What a minibinder needs against the TOMM leader peptide-binding protein

The surface covered here is mostly greasy. It belongs to the TOMM precursor leader peptide-binding protein from Nonomuraea, and it combines a helix rich in alanine and leucine (His137 to Gln151), strands that include Arg159, Arg161 and Pro170, and loops near the start of the chain around Met3 to Pro6. The binder is a 66-residue minibinder that lays two helices across it. All structures and outcomes below are computed from models of the interface; none has been measured in an experiment.

Target sequence: MIMRPPDLIVTVGAFGAAAARLLSGPATRLADAPPAGREIDLPPATATVVLAASVPAPAVELELSRAAHLRDFAFLPVVLDHPRLRVGPVSRAGSRGCSTCYRNRVRQHAANVSAQEAVEEHHRRHPEVADRGYLAHWPALAAALAALAAQADPADTTRVRHLDLLSNTPLVSRLVPVHGCAVCAPEAAEAPQLRSIVRLRGVVEELETE

Starting binder sequence: MSDEERIREIFKAAFRSLFKLYKAAGLTKEEARSEVYPYYIRFAQISGDYELLDPIYEEVEREFFS

Co-folded model of the target and the binder:
């Protein structure tokens, strides 16, 4: 299956704009990421959205990922997050492993969550940081990783593709979906305790009838 | 341009950018190929589609050595 160009690419900074130009087709709309608190216009026929970001933009990424689950479009983040270029996870309705899951797993394993939050707040207050330079080969590699993600099995949304910018090494990891994620598993979040009780009762009942 | 041609151009741009990087760093053509070839292999492994990537990489490699 051949990837079609995205309908919309939301951009943050100069690297994001350069990657977006490589991913665009004739009908692709480009839009700068809006300031905090403003919404992105998503026409009803929108099928594929990419975020191409020069720095982490968790507010925009989480919003687009959530929208993808609610409105059933495919969302792919392409994020320059030193020392790695990250592509994925893909968000879409009915799938597991979204940007909220990714952020929770990153925070779960972070050595210093407070420092990470301070950097994120700094980027929010100083959007000009996203206009800093990037190496000339990064946008084309980002586009290639995005093309690999788009050609993958649509059901395989948990793969996260990286380029390690220090070693120039492409790699793939799998995101473990968060149990009860409010975005990609809302039924489990609403009644996780009830589901556990039902399974335990089934096991106990089987043992008692032996 | 067809969607298939767009995908080919994306990968060509990636390999061309890598060759340009290593040439600018002062590597010989053979040394640059030794640094770029692992990217091609890794992209093919990740996609599972050597039939797509083999002719793309070969074209760019040929172009670089011409």
């Amino acid at each position: 299956m051949i990837m079609r160009p995205p309908d919309l690419i939301v951009t943050v900074g100069a690297f994001g704009a350069a990657a977006a130009r490589l991913l665009s087709g004739p009908a692709t709309r480009l839009a700068d990421a809006p300031p905090a608190g403003r919404e992105i216009d998503l026409p009803p026929a929108t099928a594929t959205v990419v975020l191409a970001a020069s720095v982490p933009a968790p507010a925009v990424e989480l919003e687009l990922s959530r929208a993808a689950h609610l409105r059933d479009f495919a969302f792919l983040p392409v994020v320059l997050d030193h020392p790695r270029l990250r592509v994925g996870p893909v968000s879409r309705a009915g799938s597991r492993g979204c940007s909220t899951c990714y952020r929770n797993r990153v925070r779960q394993h972070a050595a210093n969550v407070s420092a990470q939050e301070a950097v994120e707040e700094h980027h929010r207050r100083h959007p000009e940081v996203a206009d800093r330079g990037y190496l000339a080969h990064w946008p084309a590699l980002a586009a290639a990783l995005a093309a690999l993600a788009a050609q993958a099995d649509p059901a395989d949304t948990t793969r996260v593709r990286h380029l390690d910018l220090l070693s120039n090494t492409p790699l793939v990891s799998r995101l473990v979906p968060v149990h009860g994620c409010a975005v990609c598993a809302p039924e489990a979040a609403e009644a996780p305790q009830l589901r556990s009780i039902v399974r335990l009762r089934g096991v106990v009942e089987e043992l008692e009838t032996e | 341009m067809s969607d298939e041609e767009r995908i080919r151009e994306i990968f060509k741009a990636a390999f061309r950018s890598l060759f340009k990087l290593y040439k600018a760093a002062g590597l010989t053509k053979e040394e640059a190929r030794s640094e770029v070839y692992p990217y091609y292999i890794r992209f093919a492994q990740i996609s599972g589609d050597y039939e797509l990537l083999d002719p793309i990489y070969e074209e760019v490699e040929r172009e670089f050595f011409s």

The starting design is the first parent, meaning the design that each trial changes and is compared with. A replacement that raises predicted affinity makes a new parent.

What happens with F43T + L52S, one replacement on the binder's helix 2 and one on helix 3? Predicted affinity is far lower, and the parent stays. In the parent, the binder's Phe43 rests against the target's Leu141, Ala144, Leu148 and Pro170, while its Leu52 only grazes Gln151. The model of the variant is too uncertain to show new contacts. Losing a large greasy side chain at 43 may matter, but the pair does not separate the two effects.

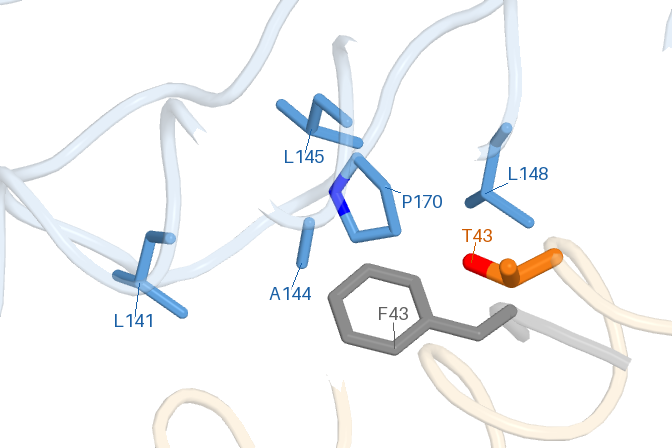
Close-up of F43T, with the old side chain gray, the new one orange and the target's Leu141, Ala144, Leu145, Leu148 and Pro170 blue. Throughout, dashed lines are the polar contacts of just the one model drawn; only those that persist from model to model count as bonds in the text.

What do I10V + I46V do, each trimming an isoleucine by one carbon? Predicted affinity is much lower, so the parent is kept. The binder's Ile10, on helix 1, touches the target's Ala143 and Ala144; its Ile46, on helix 2, touches Leu148 and Val172. No reliable placement exists for either valine. The shorter side chains perhaps fill the surface less well, though which one matters is left open.

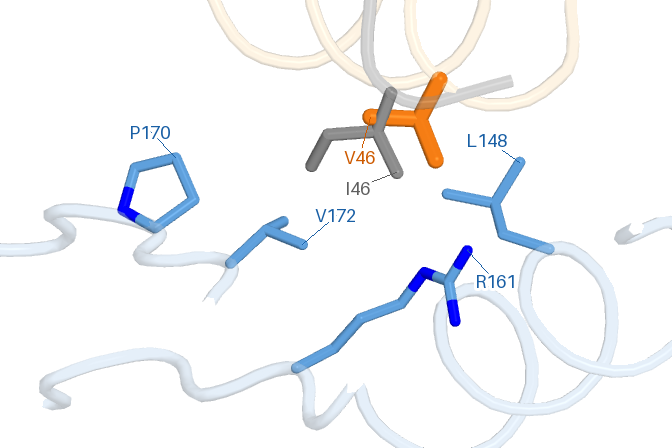
Close-up of I46V, with the target's Leu148, Arg161, Pro170 and Val172.

How does the binder fare with L18K, in the middle of helix 1? Predicted affinity is far lower, and the parent is unchanged. The binder's Leu18 sits against the target's Leu141, and the model gives no trustworthy position for the lysine. A likely reason is that a positive charge is poorly suited to a greasy neighbor.

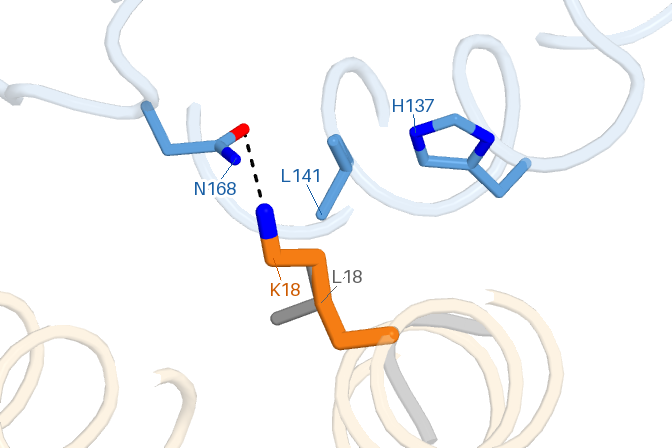
Close-up of L18K, with the target's His137, Leu141 and Asn168.

And F43H, which puts a smaller, more polar ring on helix 2? Predicted affinity again is far lower; the parent stands. The binder's Phe43 has the same four greasy neighbors on the target as before, and histidine's contacts cannot be read with any certainty. Its polarity probably costs something among them.

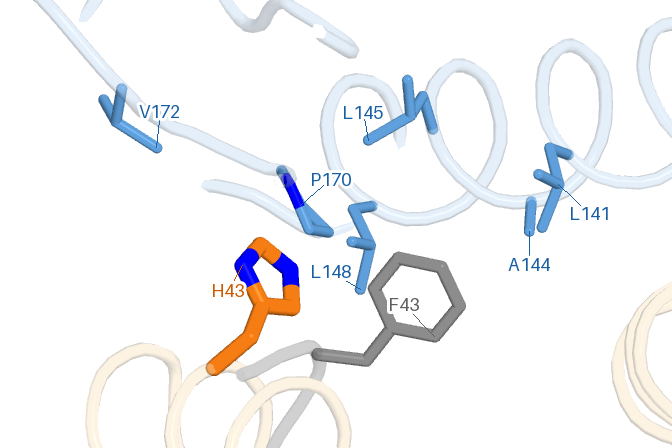
Close-up of F43H, laid onto the earlier design's pose, with the target's Leu141, Ala144, Leu145, Leu148, Pro170 and Val172.

Does F43W, a larger aromatic at the same place, change the picture? It does not help: predicted affinity is far lower, and the parent remains. The binder's Phe43 touches the target's Leu141, Ala144, Leu148 and Pro170, but the tryptophan has no dependable modelled position. It is greasy enough, so its extra bulk may be the difficulty.

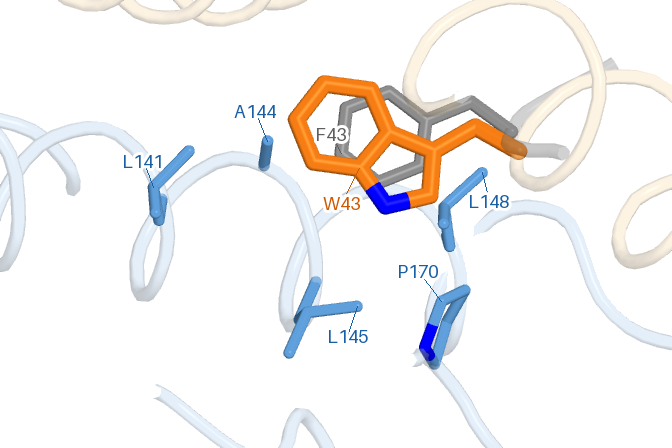
Close-up of F43W, with the target's Leu141, Ala144, Leu145, Leu148 and Pro170.

What comes of D3W, near the start of helix 1? Predicted affinity is higher, and this variant becomes the parent. The binder's Asp3 touches the target's Ile2 and Arg4. Trp3 instead lies against Arg4, Pro5 and Pro6, and its side chain hydrogen-bonds to the backbone of Met3. The binder's Arg6 loses its contact with Pro5 and its hydrogen bond to the backbone of Leu23, while Ile7 gains Gln151. The broad aromatic surface seems to suit the prolines.

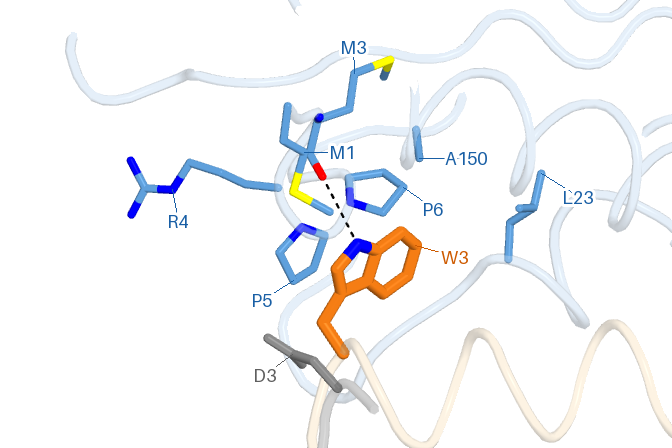
Close-up of D3W, with the target's Met1, Met3, Arg4, Pro5, Pro6, Leu23 and Ala150.

What if W3D + S17H puts the aspartate back and also enlarges a residue midway along helix 1? Predicted affinity is far lower, and the parent with Trp3 stays. Here the binder's Trp3 contacts the target's Arg4, Pro5 and Pro6, and its Ser17 contacts His137. The variant's own contacts are not reliably modelled. Loss of the tryptophan probably contributes, given the previous trial, but the share due to His17 is unknown.

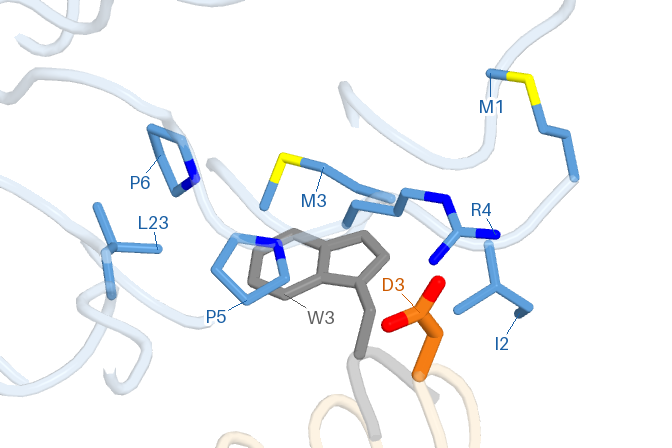
Close-up of W3D, with the target's Met1, Ile2, Met3, Arg4, Pro5, Pro6 and Leu23.

What does A14G do, removing a single methyl group from helix 1? Predicted affinity is much lower, and the parent is kept. The binder's Ala14 meets the target's Ala140; no firm placement is available for the glycine. Glycine tends to loosen helices, which may be the cause.

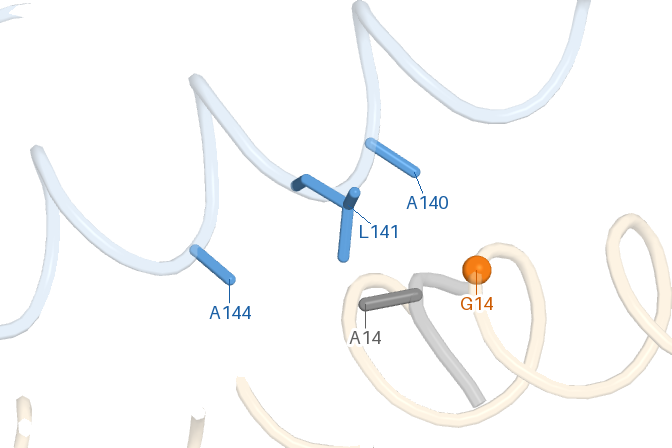
Close-up of A14G, with the target's Ala140, Leu141 and Ala144.

How does L21Y behave, toward the end of helix 1? Predicted affinity is far higher, and the variant becomes the parent. The binder's Leu21 touches the target's His137; Tyr21 keeps that contact and adds Leu135. Elsewhere, the binder's Trp3 gains Met1 but loses its hydrogen bond to Met3, Ile7 gains Ala147, and Leu18 gains His137. The larger, partly polar side chain may simply cover more of this edge.

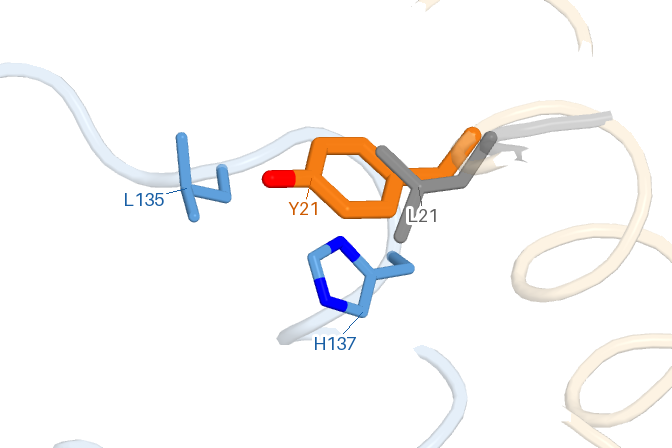
Close-up of L21Y, with the target's Leu135 and His137.

What follows from W3N + S47A, one replacement on each of the two helices? Predicted affinity is lower, so the parent stays. The binder's Trp3 spans the target's Met1, Arg4, Pro5 and Pro6, whereas Asn3 makes only a side-chain hydrogen bond to the backbone of Met3. Residue 47 grazes Leu148 both before and after. The binder's Arg6 regains Pro5 and the backbone of Leu23, but Ile7 loses Gln151 and Ile46 loses Leu171. The small polar residue at 3 probably gives up too much greasy contact, although the pair is not separated.

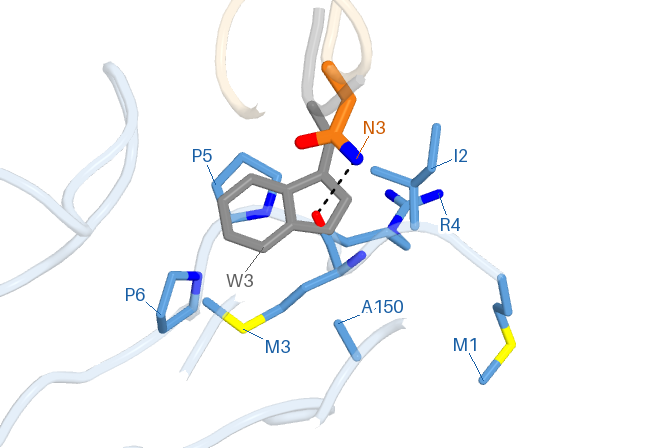
Close-up of W3N, with the target's Met1, Ile2, Met3, Arg4, Pro5, Pro6 and Ala150.

Does W3N fare differently when joined with a helix 2 change, as W3N + R42M? Predicted affinity is lower here too, and the parent holds. Asn3 again swaps the tryptophan's contacts for a hydrogen bond to the backbone of the target's Met3. The binder's Arg42 loses its hydrogen bond to the backbone of Pro170; Met42 still touches Pro170 and adds Leu163. The binder's Arg6 gains hydrogen bonds to the backbone of Met3 and Leu23, while Ile7 and Phe11 lose Ala147. The lost aromatic surface is again a plausible reason, but Met42 may contribute.

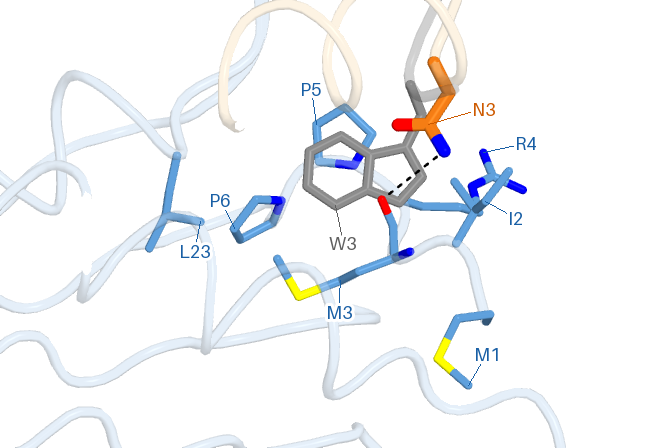
Close-up of W3N from the pair with R42M, with the target's Met1, Ile2, Met3, Arg4, Pro5, Pro6 and Leu23.

What about R6H, one turn into helix 1? Predicted affinity is far lower, and the parent is retained. The binder's Arg6 has only light contact with the target's Leu22 and Ser24, yet His6 hydrogen-bonds to the backbone of Leu22, Leu23 and Ser24. Elsewhere, the binder's Trp3 loses Met1 and Pro6, and Tyr39 loses its hydrogen bond to the backbone of Asn168. The contacts at position 6 itself do not explain the drop.

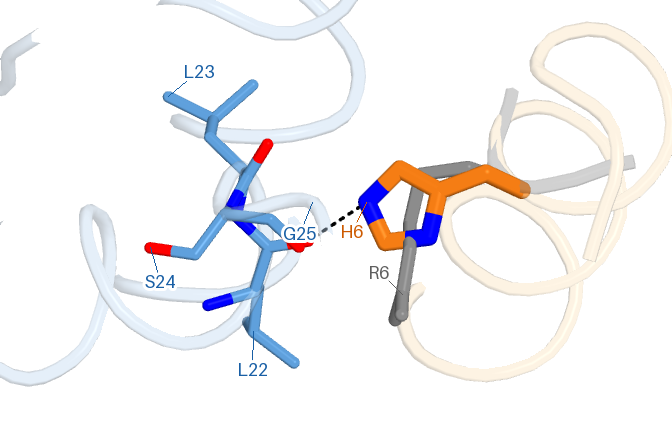
Close-up of R6H, with the target's Leu22, Leu23, Ser24 and Gly25.

What does I46E do, placing a negative charge on helix 2? Predicted affinity is about the same, and the parent does not change. The binder's Ile46 touches the target's Leu148, Pro170, Leu171 and Val172; Glu46 keeps Leu148 and forms a salt bridge with Arg161. The attraction between opposite charges may make up for the greasy contact given away.

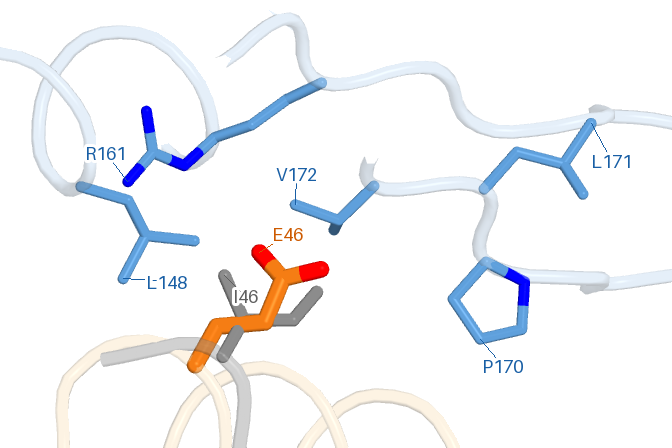
Close-up of I46E, with the target's Leu148, Arg161, Pro170, Leu171 and Val172.

And R42F + I46E, which pairs that glutamate with an aromatic on the same helix? Predicted affinity is higher, and this variant becomes the parent. The binder's Arg42 touches the target's Pro170 and hydrogen-bonds to its backbone; Phe42 covers Leu148, Pro170, Leu171 and Val172. Glu46 now forms salt bridges with Arg159 and Arg161. The binder's Tyr39 gains Leu163 but loses Asn168. Since I46E alone makes little difference, the gain seems to need Phe42, whether by itself or with Glu46.

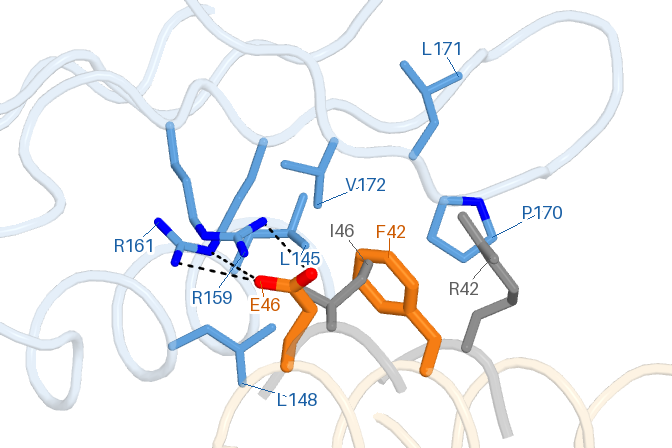
Close-up of I46E and R42F, with the target's Leu145, Leu148, Arg159, Arg161, Pro170, Leu171 and Val172.

How does L18A do, a small greasy residue in the middle of helix 1? Predicted affinity is far lower, and the parent stays. The binder's Leu18 rests on the target's Leu141; Ala18 touches His137 instead. The binder's Tyr22 and Glu35 gain hydrogen bonds to Asn168, but Ile7 loses Gln151 and Phe11 loses Ala147. Alanine is probably too short to replace leucine's greasy contact.

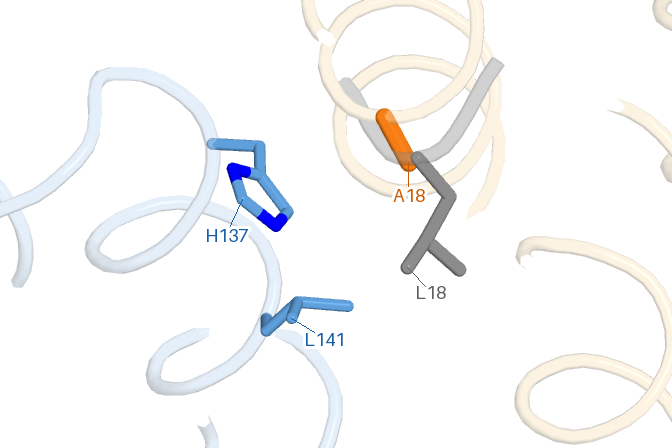
Close-up of L18A, with the target's His137 and Leu141.

What if Y21Q replaces the aromatic near the end of helix 1 with a polar chain? Predicted affinity is about the same, and the parent is kept. The binder's Tyr21 touches the target's Leu135 and His137, and Gln21 keeps only His137. An aromatic ring is thus not clearly required; a fairly long side chain with some polarity may be enough.

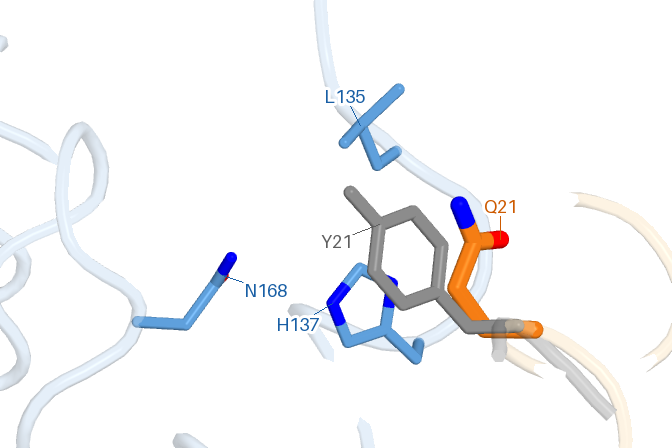
Close-up of Y21Q, with the target's Leu135, His137 and Asn168.

Finally, what does S17N do, slightly enlarging a polar residue on helix 1? Predicted affinity is lower, and the parent remains. Both the binder's Ser17 and Asn17 touch the target's His137. Elsewhere, the binder's Ile7 loses Gln151, Tyr39 loses Pro170 and Phe42 loses Leu171, while Trp3 gains Met3 and Leu23. The added size may be unwelcome at this spot.

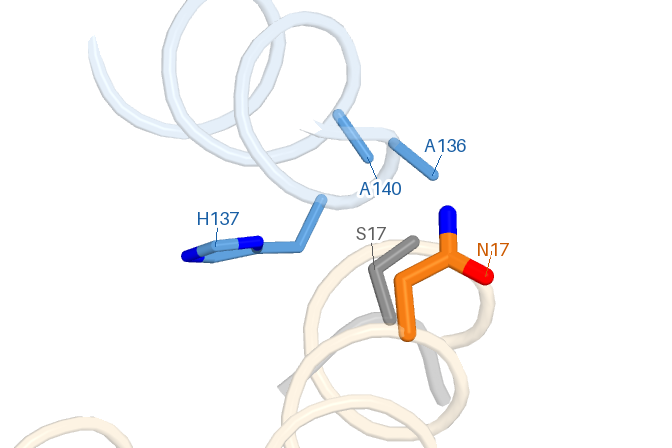
Close-up of S17N, with the target's Ala136, His137 and Ala140.

The best design overall therefore carries D3W + L21Y + R42F + I46E, and its predicted affinity is far higher than that of the starting design.

Final binder sequence: MSWEERIREIFKAAFRSLFKYYKAAGLTKEEARSEVYPYYIFFAQESGDYELLDPIYEEVEREFFS

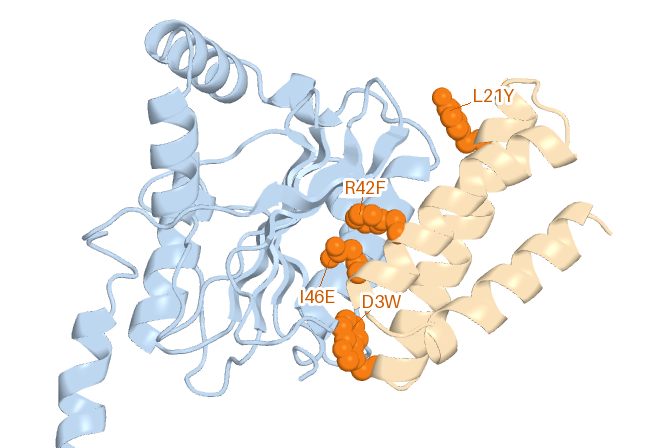
The whole final complex, with the target pale blue, the binder pale orange and the side chains that differ from the start shown as orange spheres.

What does this target want from a binder? Along its alanine and leucine helix, the predictions favor a closely fitted greasy face. Binder position 43 wants phenylalanine: histidine and tryptophan both fail there in the models, as does threonine in a pair. Position 18 wants leucine, not lysine or alanine. Position 14 favors alanine over glycine, and position 17 favors small serine over asparagine. Isoleucine at position 10 looks worth keeping, though its trimming was tested only alongside another change.

At the edges, the needs differ. Near the target's Pro5 and Pro6, position 3 favors tryptophan over aspartate, and probably over asparagine, which appeared only in pairs. Arginine at position 6 is favored over histidine, for reasons the contacts leave unclear. Beside His137, position 21 favors tyrosine over leucine, with glutamine about as good as tyrosine in the later parent. Near Pro170 and Val172, phenylalanine at position 42 looks favorable when glutamate at position 46 faces Arg159 and Arg161, but it was never tried alone. What the predictions advise against is charge or lost bulk against the greasy center, and extra bulk where the fit is already close.